Designing a minibinder against a hydrogenase expression/formation protein

The target is a hydrogenase expression/formation protein from Gammaproteobacteria.

Target sequence: MPSLLVENMLQRTGLPRITADTYNAFLAAHPQVVLFFCESPERYPESNDVAMVLPEILKEFPQLQGAIIDSSFERDLQKQFDFTRWPALAFFVNGDYRGNMTGIQNWDDYTSRIPELLSDTPTIIPLINLQETRA

Starting binder: MSERERLAEEIAKGLVERVKKLFPDKEVELVDIKVADDYLKFLIEVRGAPYEPLRTVEFEIEAGGKTYLVYGLILNKKGDVNVVYYIFLNN

A model of the two together, with the target as the first chain:
């Protein structure tokens, strides 16, 4: 069951809940997608942290469409991608799964990794990124 | 200005003072206040502060004779510390 922080985030942002019935249509409608797997914040307290940061991520990447995975569908979908750690943000481009980020991470991790995940071409780039700041 | 906006301005002053204590001798700026029906959001920037790992905090603040639970997110964006605070008004 989502926490109060997750529910308030959904209220503030208007992000949809994705079920088995809506999953394929959602991926087809949006070129760049991030799906939030929050499980149970009582079991995985970092889900509350990701709920706090996800709106900031979406502001940084305005073409990225976010959604939360409904609890009824979450485990079935997670098995398809074989990641085993929560919370998770799973990224898709044109319906193709590109990878995930689990747990809460530093802001620079999101800003360096997410562009790689959203790239139209597969990227073999070292994890060491020199970020140029746009002043 | 509505009573809720007035309350939010009072809360913002307390939140800015809290951030000034966390980052002494740094430039602290209240950048934005969002007043919604069911929450308040405050964006505070701190210039010249050293790098801060992303973290969340929870604490209480008093304003207008009431106590409010604050949820905060502290992170570095483009070299500045950003502090985002939320107060949820519907429990």
């Amino acid at each position: 069951m989502p926490s109060l922080l997750v529910e308030n985030m959904l209220q503030r942002t208007g992000l949809p809940r994705i079920t088995a019935d809506t999953y394929n249509a959602f991926l087809a409608a949006h070129p760049q997608v991030v799906l939030f797997f929050c499980e149970s914040p009582e079991r995985y307290p970092e889900s509350n942290d990701v709920a706090m940061v996800l709106p900031e991520i979406l502001k940084e990447f305005p073409q990225l469409q976010g959604a939360i995975i409904d609890s009824s569908f979450e485990r079935d979908l997670q098995k398809q991608f074989d990641f085993t750690r929560w919370p998770a943000l799973a990224f898709f481009v044109n319906g193709d799964y590109r990878g995930n980020m689990t747990g809460i991470q530093n802001w620079d991790d999101y800003t360096s990794r997410i562009p790689e995940l959203l790239s139209d071409t597969p990227t073999i780039i070292p994890l060491i990124n020199l970020q140029e700041t746009r002043a | 200005m509505s009573e809720r906006e007035r309350l939010a301005e009072e809360i913002a002053k307390g939140l800015v003072e809290r951030v000034k204590k966390l980052f002494p001798d740094k430039e602290v700026e209240l950048v934005d206040i969002k007043v919604a029906d069911d929450y308040l959001k405050f964006l505070i920037e701190v210039r010249g502060a050293p790098y801060e790992p992303l973290r969340t905090v929870e604490f209480e603040i008093e304003a207008g004779g009431k106590t409010y639970l604050v949820y905060g997110l502290i992170l570095n964006k483009k070299g500045d510390v950003n502090v985002v605070y939320y107060i949820f008004l519907n429990n």

Every structure and binding effect here is a computed prediction, best read as a reasonable guess rather than a measurement.

The first variant of the binder is p.Leu75Val/p.Tyr86Lys. In the starting design, our baseline, Leu75 rests against the target's Trp107, and Tyr86 against its Arg12 and Met52. The variant likely binds far more loosely. It has no reliable modelled placement. Valine may be too short, or lysine may repel Arg12.

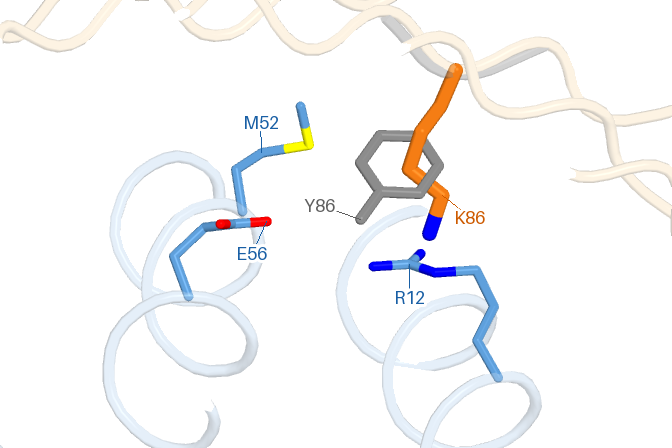
The p.Tyr86Lys swap, overlaid on the earlier pose near target Arg12, Met52 and Glu56, with the old side chain gray, the new one orange and target residues blue. Each close-up shows one of several predicted models, with close polar atoms joined by dashes; the text counts only contacts that most of the models share.

Next, p.Asp38Thr/p.Leu75Tyr changes a loop residue that grazes target Gln11 and the leucine beside target Trp107. The interaction is predicted to be essentially unaffected. Both new residues keep those contacts, so position 75 apparently has room for a ring. The binder's Lys77 moves its salt bridge from target Glu56 to Glu60.

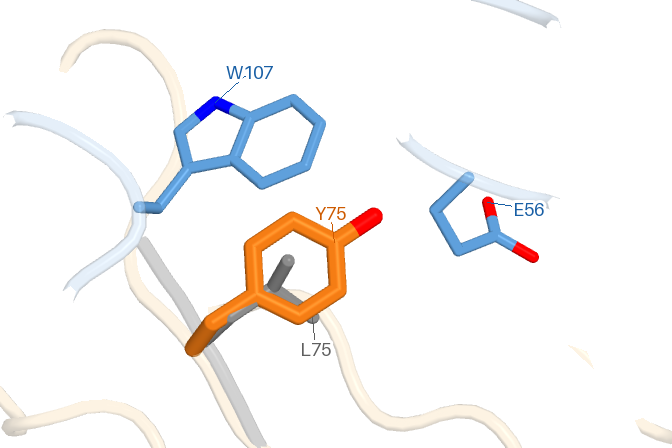
The p.Leu75Tyr swap with target Glu56 and Trp107.

In p.Tyr39Met/p.Leu73Arg, the outgoing tyrosine lies against target Arg12, and the leucine covers target Met52 and Val53. Modeling suggests a large loss of affinity. No dependable pose emerges. Forcing a charge onto a hydrophobic patch is a plausible cause, though losing the ring at 39 could also matter.

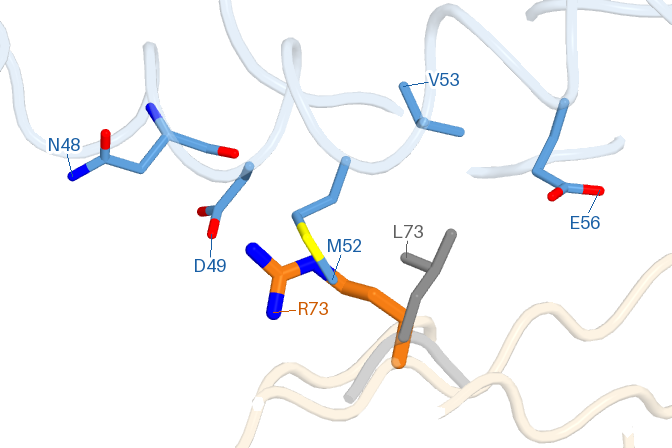
The p.Leu73Arg swap, overlaid on the earlier pose near target Asp49, Met52, Val53 and Glu56.

The variant p.Leu54Ile/p.Leu73Arg pairs the same arginine with a loop swap. Leu54 touches target Ile104 and hydrogen-bonds through its backbone to target Asn106. The prediction is sharply weakened binding. Again the placement is uncertain. Arg73 is the shared suspect, although it is never tested alone.

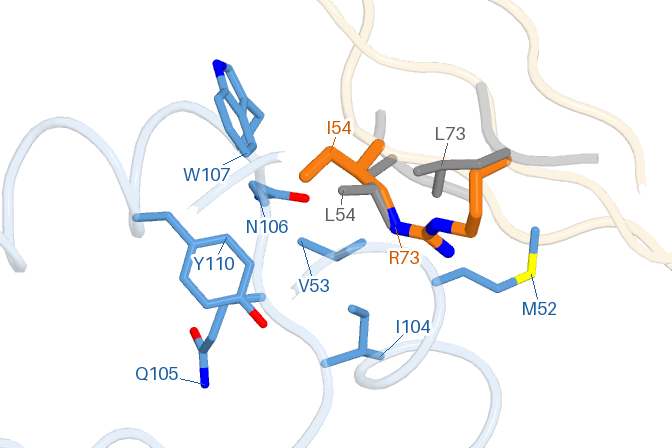
The p.Leu54Ile/p.Leu73Arg swaps with target Met52, Val53, Ile104 and Asn106.

With p.Lys78Ile/p.Phe88Leu, the binder changes a loop lysine that brushes target Glu60 and a strand phenylalanine spanning target Leu5, Asn8 and Arg12. Binding is likely much looser than the baseline's. Ile78 makes no lasting contact, Leu88 reaches only Asn8, and the binder's Tyr71 and Tyr86 lose target Met52. Leucine may be too small to replace the ring.

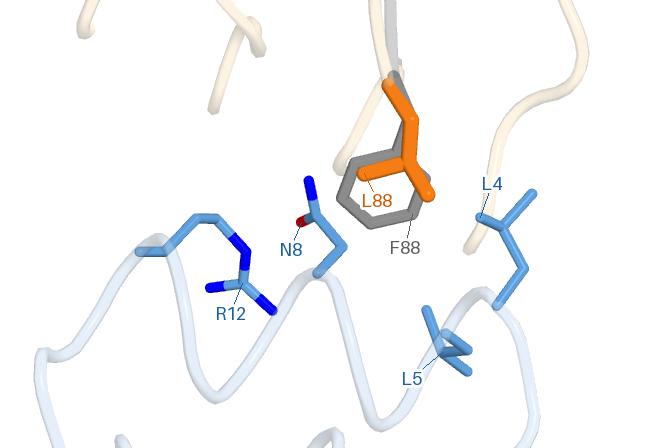
The p.Phe88Leu swap with target Leu4, Leu5, Asn8 and Arg12.

The swaps p.Asp38Glu/p.Tyr51Asp fall in loops, where Asp38 skims target Gln11 and Tyr51 skims target Asn106 and Asp108. Binding is expected to stay about the same. Glu38 remains marginal, Asp51 has no stable contact, and the binder's Phe88 loses target Arg12. These contacts seem to contribute little.

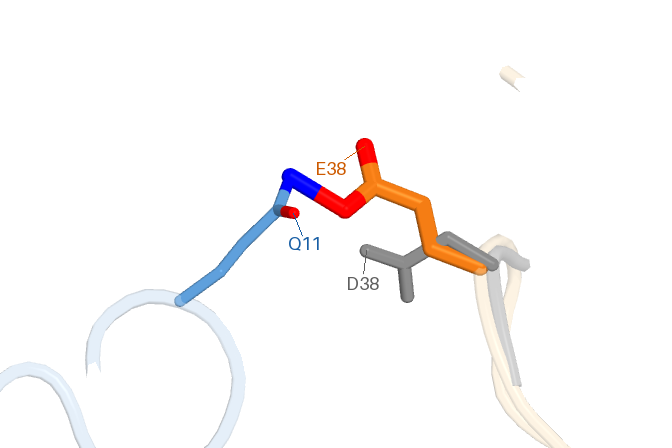
The p.Asp38Glu swap with target Gln11.

Next comes p.Lys41Glu/p.Leu75Tyr. On the binder's second strand, Lys41 forms a salt bridge with target Glu56 but sits near the like-charged target Lys59, while Leu75 meets target Trp107. Modeling suggests a large gain in affinity, and this variant becomes the baseline. Glu41 now pairs with Lys59, despite lying near Glu56. Tyr75 nestles against Trp107 and Glu56 and hydrogen-bonds to the latter. The binder's Lys77 again switches to target Glu60, and its Tyr71 loses target Met52. Since Tyr75 appeared earlier without benefit, the charge reversal probably matters, perhaps by freeing Glu56 for the tyrosine, but the swaps may need each other.

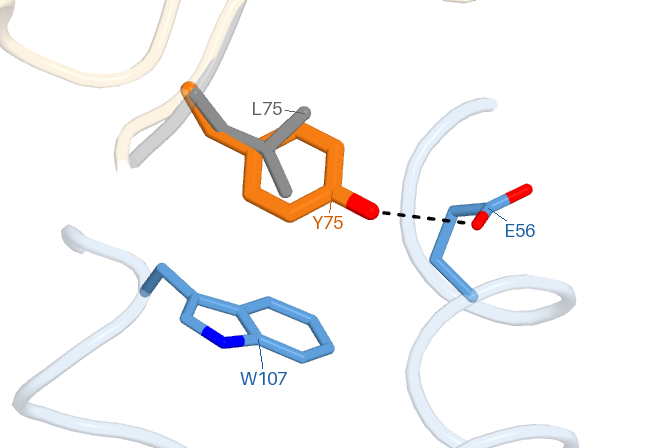
The p.Leu75Tyr swap with target Glu56 and Trp107.

The variant p.Val19Leu/p.Tyr51Glu alters a helix residue with no regular target contact and the loop tyrosine, which in this baseline hydrogen-bonds to target Asn106. Predicted binding is about unchanged. Leu19 stays out of the interface, while Glu51 loses the hydrogen bond and approaches the like-charged target Asp108. This edge appears forgiving.

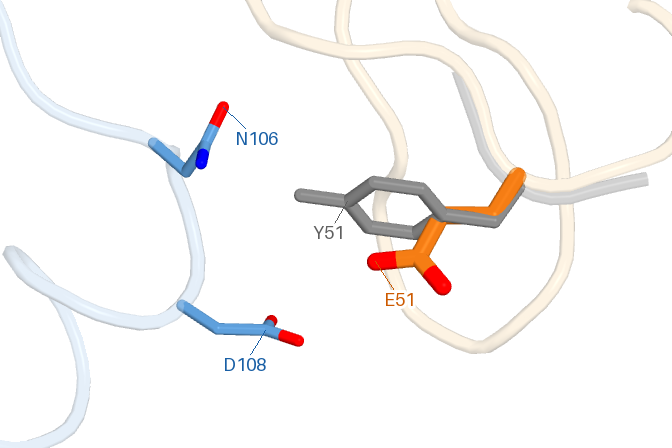
The p.Tyr51Glu swap with target Asn106 and Asp108.

In p.Gly48Lys/p.Tyr75Phe, the loop glycine has no persistent partner, and the tyrosine contacts target Trp107 and hydrogen-bonds to target Glu56. The binder is likely on par with the baseline. Lys48 finds no partner either. Phe75 loses the hydrogen bond but still lies against both residues, suggesting that the ring matters more than its hydroxyl.

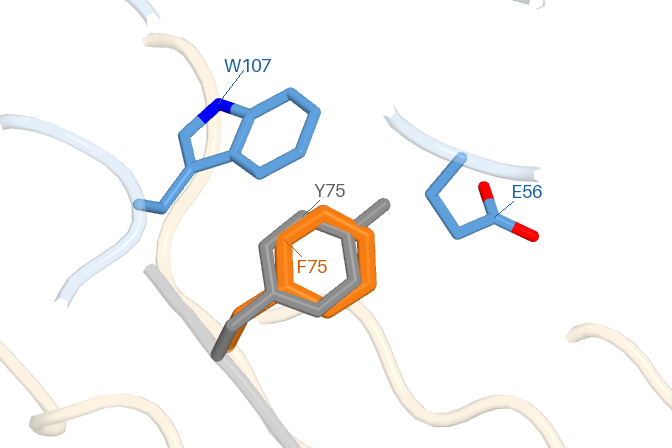
The p.Tyr75Phe swap with target Glu56 and Trp107.

The pair p.Gly72Ala/p.Tyr86Trp enlarges two strand residues. Gly72 just reaches target Met52, and Tyr86 lies against target Arg12 and Met52. The interaction is predicted to be strongly disfavoured. Ala72 loses its faint contact, but Trp86 keeps both neighbors, so the contacts leave the drop unexplained. Either larger side chain might strain the fit.

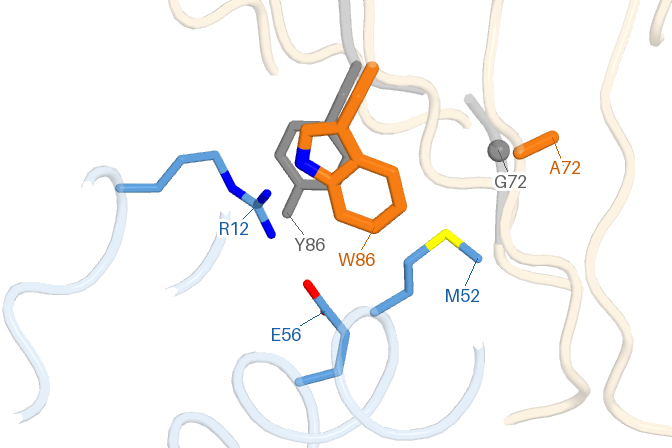
The p.Gly72Ala/p.Tyr86Trp swaps with target Arg12, Met52 and Glu56.

In p.Asn76Tyr/p.Asn91Gln, the first asparagine grazes target Trp107, and the second, at the binder's C terminus, has no consistent contact. Modeling suggests a gain in affinity, and both swaps join the baseline. Tyr76 still only grazes Trp107, while Gln91 settles against target Leu4. Glutamine's extra reach may explain the gain, though neither swap is tested separately.

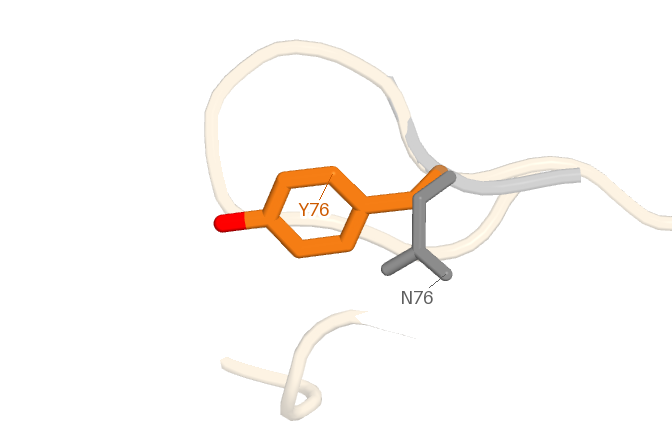
The p.Asn76Tyr swap, with no target residue close enough to draw.

The variant p.Asp38Thr/p.Gly64Met changes the aspartate at the fringe of target Gln11 and a loop glycine outside the interface. The prediction is little change in binding. Thr38 now leans on Gln11 and hydrogen-bonds to it, while Met64 stays uninvolved. An exposed hydrogen bond may do little more than replace one with water.

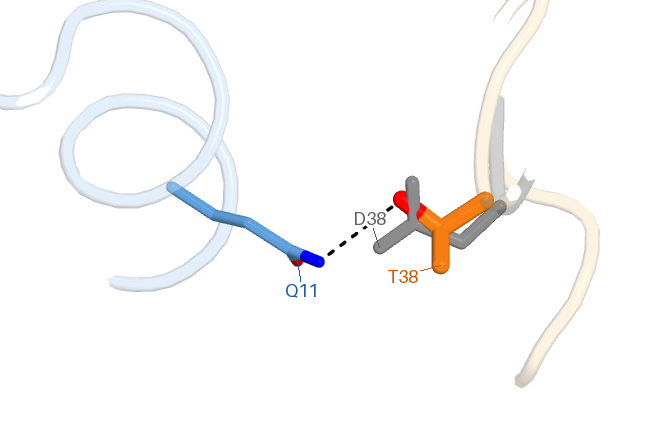
The p.Asp38Thr swap with target Gln11.

The same threonine appears in p.Asp38Thr/p.Glu45Val, alongside a swap of a strand glutamate that has no sustained target contact. Binding is likely level with the baseline. Neither new residue holds on to the target, suggesting that Thr38's bond to target Gln11 is a fleeting one.

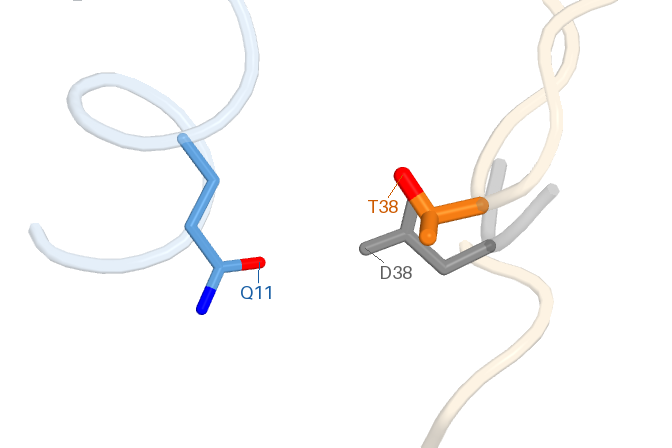
The p.Asp38Thr swap with target Gln11.

In p.Leu54Tyr/p.Phe88Tyr, the leucine engages target Ile104 and Asn106, and the phenylalanine now covers target Leu4, Leu5 and Asn8. The interaction is expected to be heavily disfavoured. Tyr54 keeps Ile104 but loses the backbone bond to Asn106, which hydrogen-bonds to the binder's Tyr51 instead. Tyr88 keeps Asn8 and hydrogen-bonds to target Arg12 but leaves both leucines. The new polar contacts apparently cannot make up for those losses.

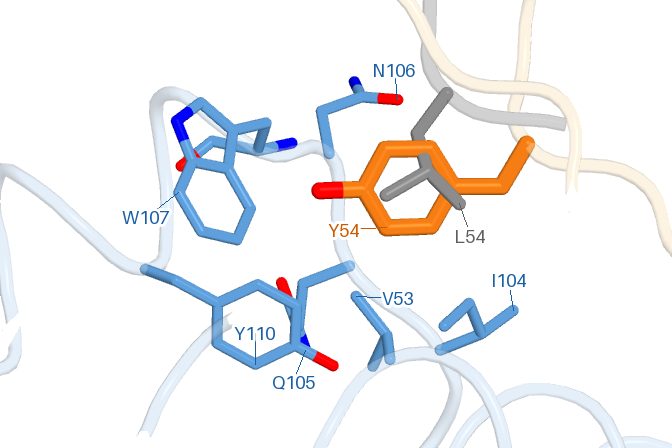
The p.Leu54Tyr swap with target Val53, Ile104, Asn106 and Trp107.

The swaps p.Leu73Phe/p.Lys77Arg share a strand. Leu73 sits on target Met52 and Val53, while Lys77 pairs with target Glu60 and lies along target Trp107. Modeling suggests a steep fall in affinity. Arg77 keeps the lysine's contacts, Phe73 adds target Glu56, and the binder's Leu54 gains target Val53. However, the binder's Tyr75 no longer nestles against Glu56, and its Tyr86 loses Met52. The bulkier Phe73 may be crowding its neighbors.

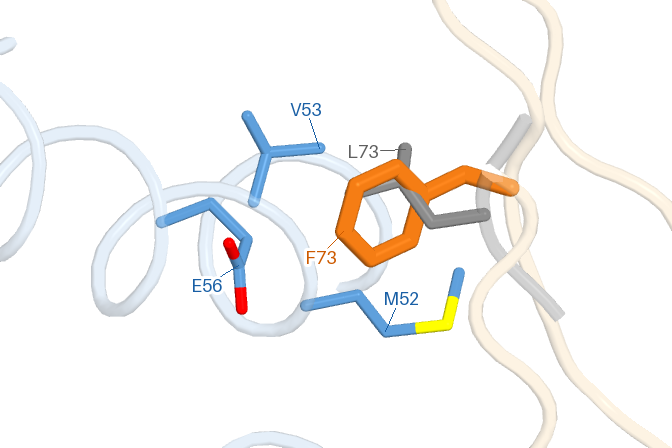
The p.Leu73Phe swap with target Met52, Val53 and Glu56.

In p.Tyr75Ala/p.Gln91Tyr, the outgoing tyrosine engages target Glu56 and Trp107, and the glutamine touches target Leu4. Predicted binding is greatly weakened. Neither replacement keeps a contact, and the binder shifts, losing the links from its Leu54 to target Asn106, Lys77 to target Glu60, and Tyr86 to target Arg12. Removing the ring at 75 plausibly removes a support, though Tyr91 may contribute.

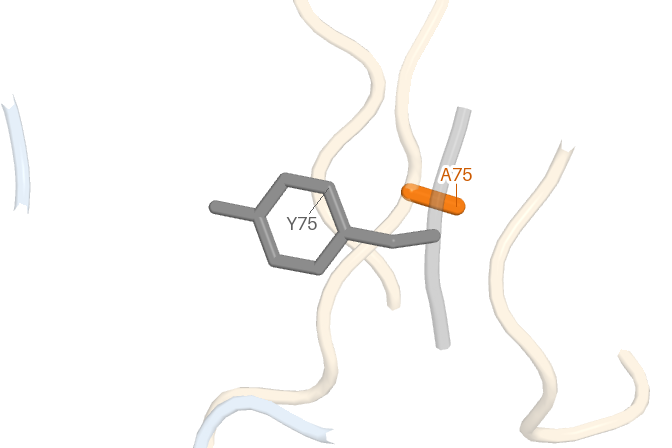
The p.Tyr75Ala swap, with the old binder overlaid on the new pose and no target residue close enough to draw.

The best design overall is p.Lys41Glu/p.Leu75Tyr/p.Asn76Tyr/p.Asn91Gln, with a confidently modelled interface and far better predicted binding than the start.

Final binder: MSERERLAEEIAKGLVERVKKLFPDKEVELVDIKVADDYLEFLIEVRGAPYEPLRTVEFEIEAGGKTYLVYGLIYYKKGDVNVVYYIFLNQ

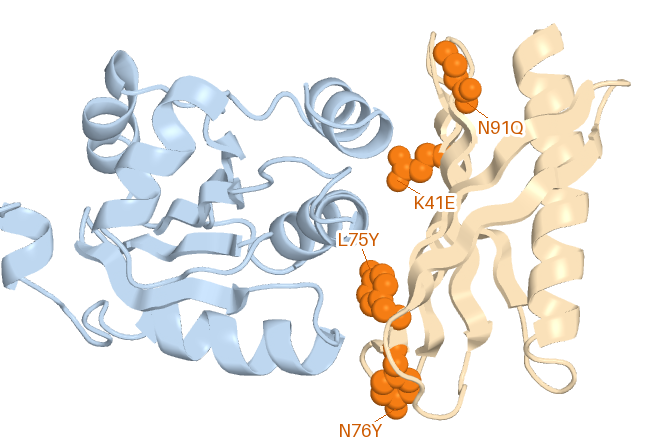
The final complex, with the target pale blue, the binder pale orange and side chains that differ from the start as orange spheres.

For this target, the predictions favor a binder with a snug, largely hydrophobic sheet. They retain the binder's Leu73 on target Met52 and Val53, Tyr86 on target Arg12 and Met52, and Phe88 on target Leu4, Leu5 and Asn8. The binder's Tyr39 and Tyr71 add rings against target Arg12 and Leu5, respectively. Its Leu54 holds the target loop at Ile104 and Asn106, and its Thr56 hydrogen-bonds to target Asp49.

Around that core, the predictions favor the binder's Glu41 facing target Lys59, together with tyrosine or phenylalanine at 75 against target Glu56 and Trp107. The binder's Lys77 suits target Glu60, and its Gln91, introduced with Tyr76, reaches target Leu4. Binder positions 38 and 51 tolerate change without evident reward. Because the swaps come in pairs, the cautions are tentative: on the binder, avoid positive charge or extra bulk at 73 and 86, small side chains at 75, and replacing Leu54 or Phe88.